Student: A phenylalanine juts from a helix in the middle of this site, ready to meet two of the binder's helices. The target is a thioredoxin-dependent peroxiredoxin from the Asgard group.

Target sequence: MSGGLQTGSKAPDFTLLEAPGKSITLSKELEKGPVVLVFYPADFSSTCQEELCTFRDAIATYNKLGANVFGISVDGIFSHAEFKKKNNLQFPLLSDWEKKTIHDYDIVLPDLAGMKEVAKRSVFVIGQDEVIKYAWVSDNPGKLPPFDKVKKAVEELSK

Starting minibinder: QSEREKRLLRELERFVELAVERMKAAKTEAEYYQAAHEAERIYQEFYSKSPESMKEPIDEYAQRVYAELEARSQ

Computed backbone of the complex, before any changes:
Amino acid sequence: MSGGLQTGSKAPDFTLLEAPGKSITLSKELEKGPVVLVFYPADFSSTCQEELCTFRDAIATYNKLGANVFGISVDGIFSHAEFKKKNNLQFPLLSDWEKKTIHDYDIVLPDLAGMKEVAKRSVFVIGQDEVIKYAWVSDNPGKLPPFDKVKKAVEELSK
Amino acid sequence: QSEREKRLLRELERFVELAVERMKAAKTEAEYYQAAHEAERIYQEFYSKSPESMKEPIDEYAQRVYAELEARSQ
């Protein structure tokens, strides 16, 4: 097992900063529709860029299915701003600066090239009932999520 | 605001001003992002450890660094 919360678990709530003075609370977002949480280890790595750009290219599809996508890493909001702009990302990146959320989701990667306690690459699809409907967690920072399975999980919620 | 809060805001303003000055004076992207990263660390420390009454003023100062980042990406 790569760790991480499993399908059927209640998704831990959080309030994380997107930008100065702008925070996102998971439970409030779930009132609007399903949520896709995309956890990644660090801004500006090539694998993280490829992953988030793939979600960027699919964002209209997720939004048409009623789901909102949020990227999460332990990087700060200034780093996220540059990362979003460099890659033209059109969905929020949330800062787990205090690292509480990666612990709550059981996805802590203890060390990545000297960076202590970053997020394992993972995807959680969460329903409006606050239950995890799909979970993918990887111990390998270089492994991309199965994008087709993530999309299918969201499609199942829209039915 | 209390005298303690006013001192904290002045300290934060000084750190933010230095960070913006270093970002504007940077000759390489590495220097630029090092200055922005230091500003980020200070902002996050102040934000997470400050009482609720301080969060809006802290965010106002953070927006000055954020604006510099937006301007450079042009």

Where does that ring sit?

Tutor: It is the target's Phe78, with Pro20, Glu82 and Trp97 around it, facing binder helices 2 and 3. Every structure and binding effect we discuss is inferred by computation, not observed. Each candidate is compared with the parent, the best design so far.

Student: What does Q44R do, on helix 2?

Tutor: The binder's Gln44 rests against the target's Trp97. With arginine, predicted affinity is much higher, and this becomes the parent. Arg44 keeps the ring contact and adds a hydrogen bond to the target's Ser95, probably thanks to its long reach and flat, polar tip.

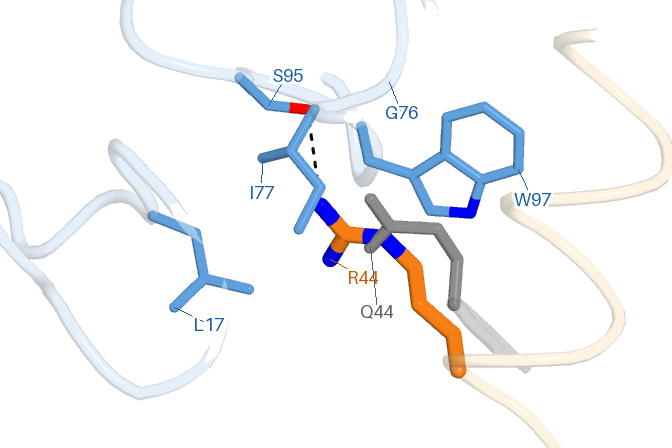
Q44R near the target's Ser95 and Trp97, with the old side chain gray, the new one orange and target residues blue. These views use one predicted model apiece and draw its polar contacts as dashes; the discussion ignores those that don't recur across predictions.

Student: And R44L?

Tutor: Arg44 engages both Ser95 and Trp97 on the target. The leucine candidate is predicted to bind far worse. It still touches Trp97 but cannot hydrogen-bond, suggesting that nonpolar contact alone is insufficient here.

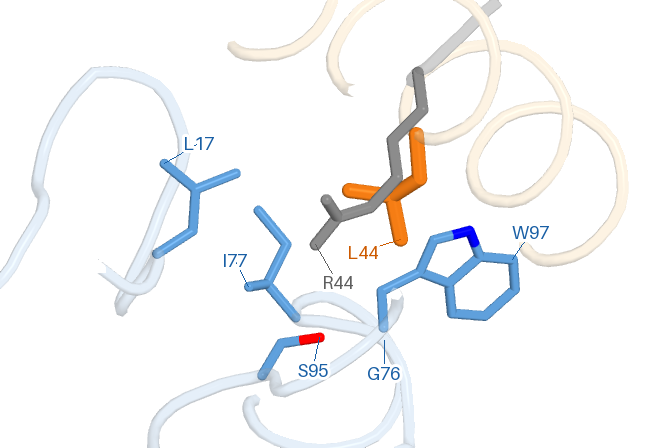
R44L beside the target's Ser95 and Trp97.

Student: What about E40P, a turn earlier?

Tutor: Glu40 lies against the target's Gly76, Ile77 and Trp97 and hydrogen-bonds to the backbone of Ile77 and Phe78. Proline is expected to reduce affinity sharply, and no reliable bound arrangement emerges. It probably distorts helix 2 while also removing a long side chain.

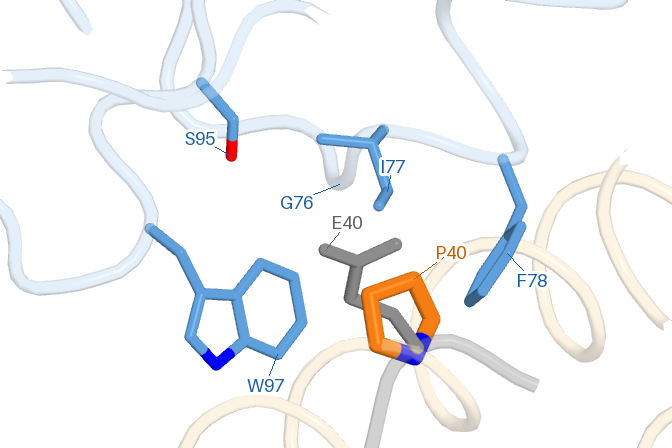
E40P near the target's Gly76, Ile77 and Phe78.

Student: How does R44D fare?

Tutor: It replaces the arginine spanning the target's Ser95 and Trp97. Predicted affinity is far lower, and the binder's placement becomes uncertain. Aspartate is probably too short, and its negative charge suits an aromatic face poorly.

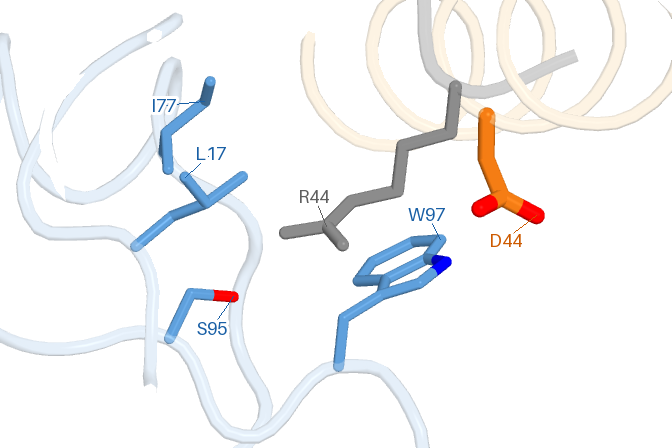
R44D with the target's Ser95 and Trp97.

Student: On helix 3, what does D59S do?

Tutor: Asp59 only grazes the target's Pro20 and Gly21. The candidate is predicted to bind more weakly. Serine just brushes Pro20, and such faint contacts do not explain the drop.

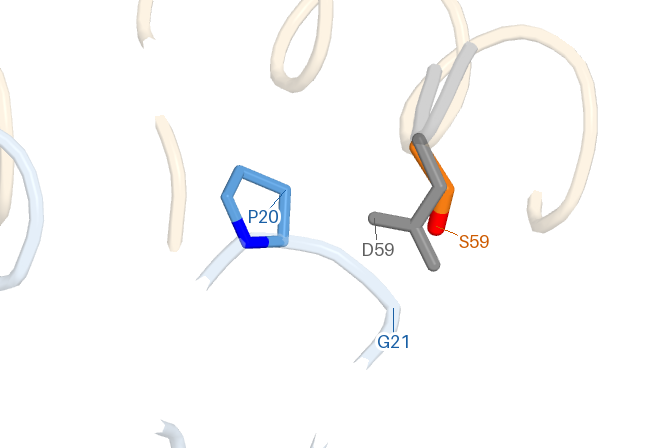
D59S next to the target's Pro20 and Gly21.

Student: Suppose A36R comes with E70K?

Tutor: Ala36 touches the target's Ser79, and Glu70 forms a salt bridge with its Lys84. The pair is inferior by the score. Arg36 reaches Phe78, Ser79 and Glu82, while Lys70 loses the bridge and skims Lys85. Placing lysine near target lysines may cost something, but either change could be responsible.

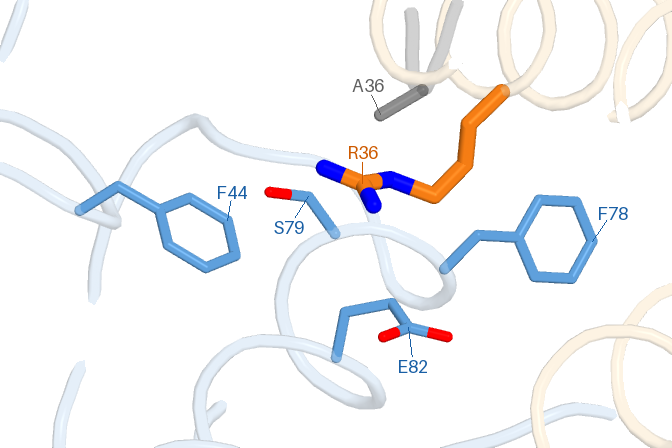
A36R among the target's Phe78, Ser79 and Glu82.

Student: And E40K with R44K?

Tutor: Glu40 bonds to the target's backbone at Ile77 and Phe78, and Arg44 to its Ser95. This candidate is predicted to bind much worse, with no trustworthy fit. Lysine cannot accept Glu40's hydrogen bonds and lacks arginine's flat tip, though the two effects cannot be separated.

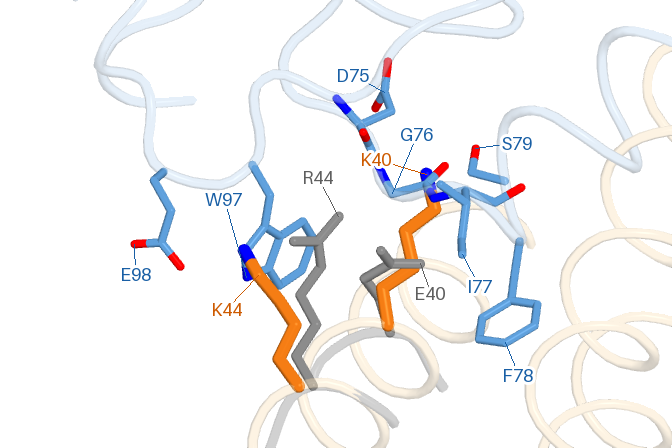
E40K and R44K laid onto the parent's pose, near the target's Ile77, Phe78 and Trp97.

Student: What about A36L alone?

Tutor: Ala36 contacts just the target's Ser79. Leucine is expected to enhance affinity and is carried forward. It reaches Phe78 and Glu82, plausibly filling space beside the ring that alanine leaves empty.

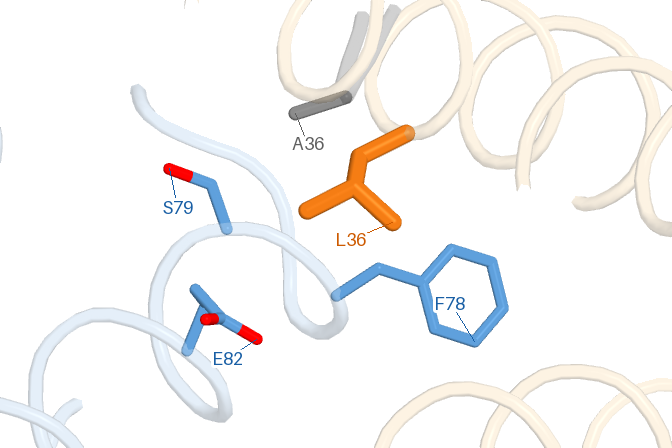
A36L beside the target's Phe78, Ser79 and Glu82.

Student: How about E40V plus Y43M?

Tutor: Glu40 fits along the target's Gly76 to Phe78 and against Trp97, while Tyr43 lies on Leu17 and Ile77. Predicted affinity is much lower, and the complex cannot be modelled with confidence. Valine is short and favors helices poorly, and methionine gives up a broad ring, so either may contribute.

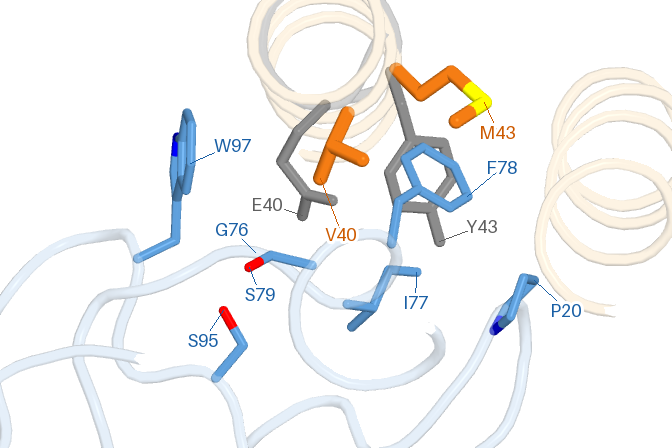
E40V and Y43M superimposed on the parent's pose, by the target's Ile77, Phe78 and Trp97.

Student: What happens with Y32L and Y66F?

Tutor: Tyr32 touches and hydrogen-bonds to the target's Glu82, and Tyr66 covers its Ala19, Pro20, Phe78 and Ala81. The candidate is predicted to bind more tightly and becomes the parent. Leu32 stays against Glu82, Phe66 adds Ile77, and the binder's Glu29 gains a salt bridge to the target's Lys86. Shedding a hydroxyl may suit the nonpolar patch around Phe66, but neither change is isolated.

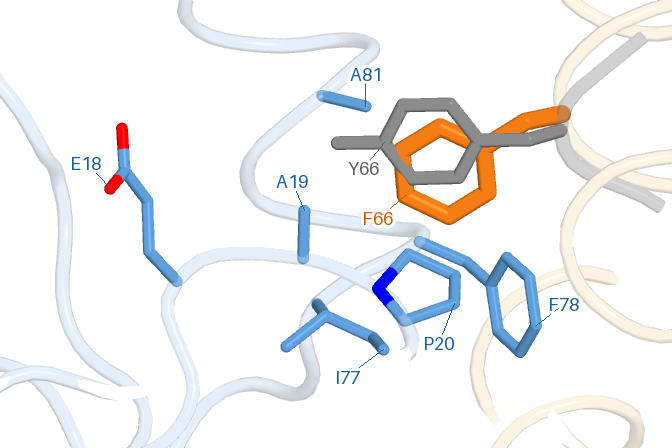
Y66F amid the target's Ala19, Pro20, Ile77, Phe78 and Ala81.

Student: And A62D, on helix 3?

Tutor: Ala62 sits against the target's Pro20. Aspartate is expected to reduce affinity greatly. It touches Phe78 instead, probably burying a charge among nonpolar groups with nothing to replace its water.

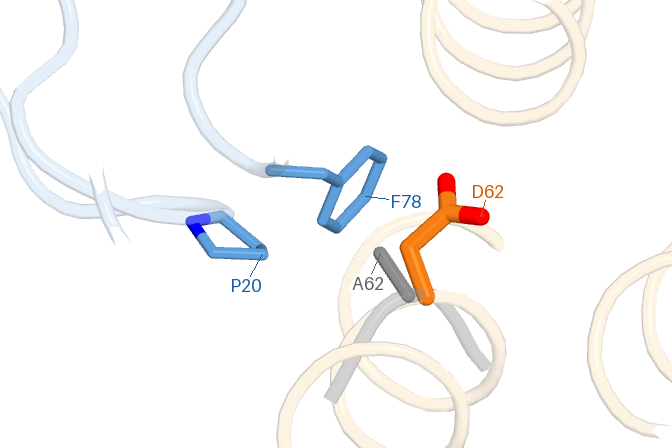
A62D near the target's Pro20 and Phe78.

Student: What if F66W joins E70Y?

Tutor: Phe66 covers the patch from the target's Pro20 to Ala81, and Glu70 scarcely reaches Lys85. Predicted affinity is about the same, so the parent stays. Trp66 loses Ile77 while Tyr70 settles against Lys85. The effects may cancel, or both may be small.

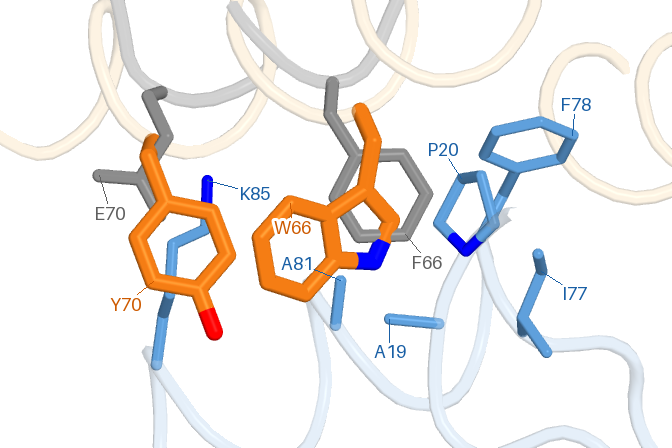
F66W and E70Y with the target's Pro20, Ile77, Phe78 and Lys85.

Student: What does Y33R do, back on helix 2?

Tutor: Tyr33 touches the target's Phe44 and hydrogen-bonds to its Asp75. The arginine candidate is predicted to bind better and is kept. Arg33 retains only the Phe44 contact, so the contacts do not explain the gain, though a positive charge near Asp75 might help.

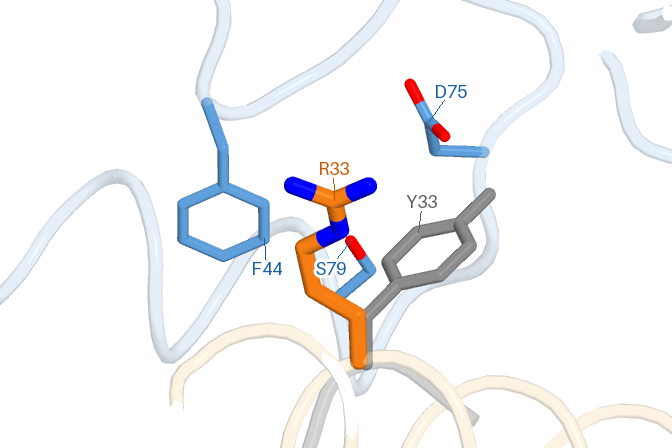
Y33R near the target's Phe44 and Asp75.

Student: And R44H?

Tutor: The binder's Arg44 still holds the target's Ser95 and Trp97. Histidine is predicted to bind far more weakly. Like glutamine and leucine, it touches Trp97 without bonding to Ser95, which again points to arginine's reach and charged tip.

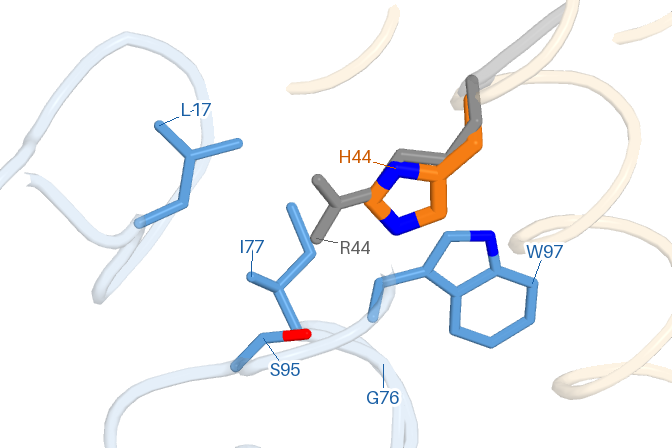
R44H facing the target's Ser95 and Trp97.

Student: How does E40M compare?

Tutor: Glu40 touches the target's Gly76, Ile77, Phe78 and Trp97 and makes its backbone hydrogen bonds. Predicted affinity is essentially unchanged, and glutamate stays. Methionine keeps the packing without those bonds, while Arg44 trades Ser95 for a salt bridge with the target's Glu98. So these hydrogen bonds seem replaceable, and a long side chain that fits may matter more.

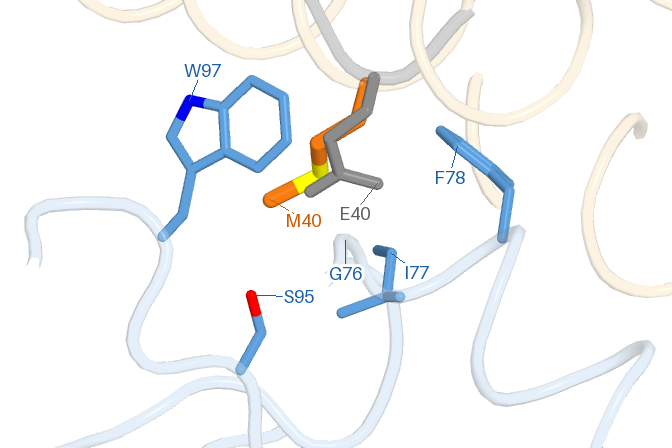
E40M against the target's Gly76, Ile77, Phe78 and Trp97.

Student: What about Y43K?

Tutor: Tyr43 lies across the target's Leu17, Ile77 and Phe78. With lysine, predicted affinity is far lower. It makes only glancing contact with Leu17 and Phe78, and a thin, charged chain probably cannot cover this hydrophobic surface as a ring does.

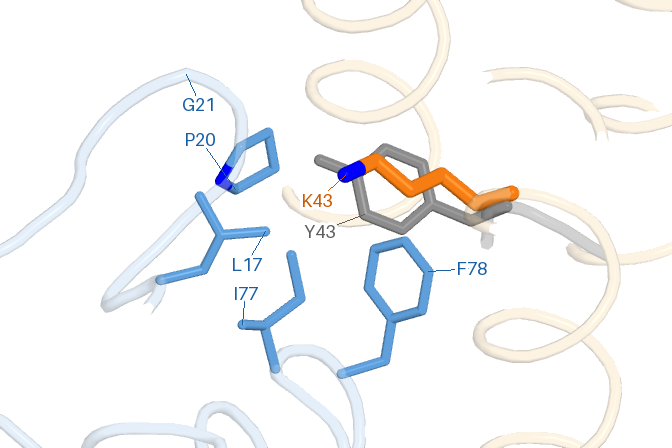
Y43K by the target's Leu17, Ile77 and Phe78.

Student: And L32V together with L36I?

Tutor: Leu32 touches the target's Glu82, and Leu36 meets Phe44, Phe78, Ser79 and Glu82. The pair is predicted to bind much worse. Val32 hardly reaches Glu82, and Ile36 keeps only Phe78 and Ser79. Both branch close to the backbone, which may spoil the fit, though their separate costs are unknown.

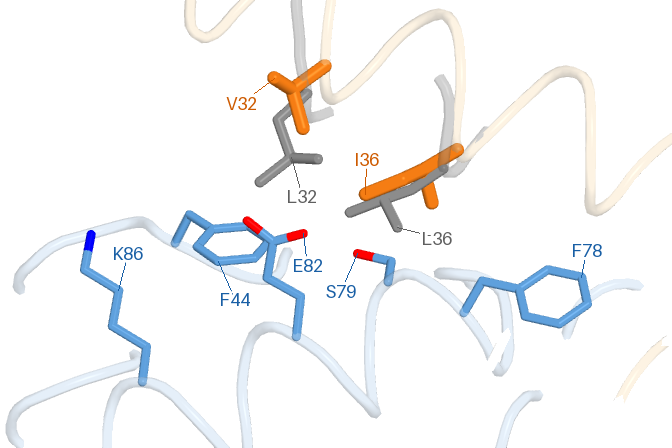
L36I and L32V near the target's Phe44, Phe78, Ser79 and Glu82.

Student: What do A39I and L69V do?

Tutor: Ala39 and Leu69 both touch the target's Phe78, and Leu69 has a backbone hydrogen bond with Lys85. The candidate is superior by the score and becomes the parent. Ile39 brings more bulk to Phe78, while Val69 contacts Glu82 instead. One side chain may be filling room the other frees, but the credit belongs to the pair.

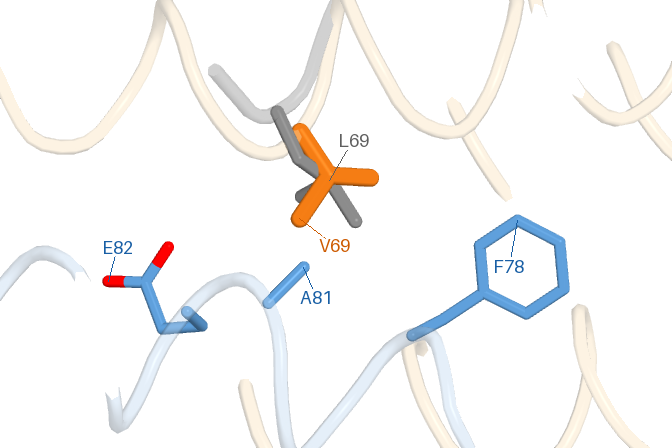
L69V beside the target's Phe78, Ala81 and Glu82.

Student: And R44Q with V69L?

Tutor: Arg44 engages the target's Ser95 and Trp97, and Val69 its Glu82. Restoring both starting residues is expected to reduce affinity. Leu69 regains Phe78 and the Lys85 bond, while Gln44 keeps only Trp97. The earlier comparison at position 44 makes losing arginine a likely cause, leaving the role of position 69 unresolved.

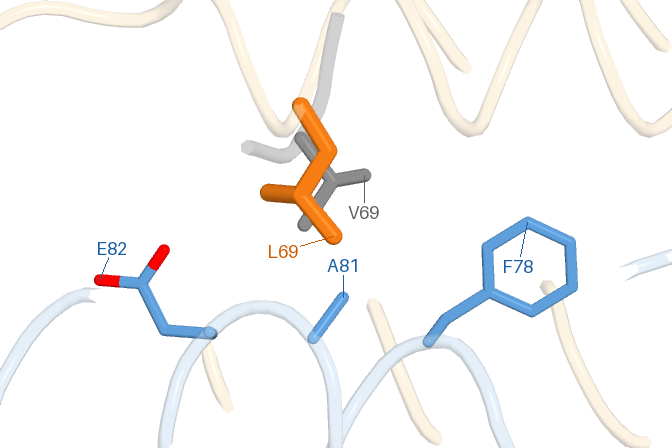
V69L with the target's Phe78, Ala81 and Glu82.

Student: Which design is best overall?

Tutor: The one carrying Y32L, Y33R, A36L, A39I, Q44R, Y66F and L69V. Its interface is confidently modelled, and it is predicted to bind far more tightly than the start.

Final sequence: QSEREKRLLRELERFVELAVERMKAAKTEAELRQALHEIERIYREFYSKSPESMKEPIDEYAQRVFAEVEARSQ

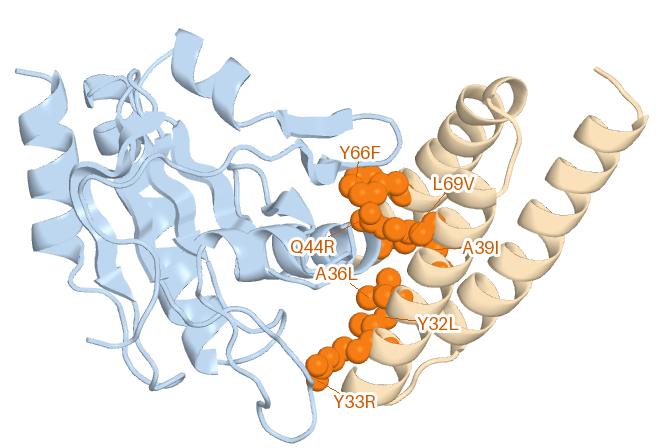
The whole final complex, with the target pale blue, the binder pale orange and the side chains that differ from the start as orange spheres.

Student: So what does this target want from a binder?

Tutor: The predictions favor a hydrophobic collar around the target's Phe78 and Ile77, formed by the binder's Leu36, Ile39, Tyr43, Val65 and Phe66, with small Ala62 against the target's Pro20. They favor arginine at binder position 44, beside the target's Trp97, and a long side chain at 40, either glutamate or methionine. At the rim, they favor Arg33 by the target's Phe44 and keeping Asp59, while Leu32, Ile39, Phe66 and Val69 are supported only as parts of paired changes.

They argue against lysine at binder position 43 or aspartate at 62, where charge meets nonpolar surface, against proline at 40, against shorter replacements for Arg44, and against swapping both leucines at 32 and 36 for side chains that branch near the backbone.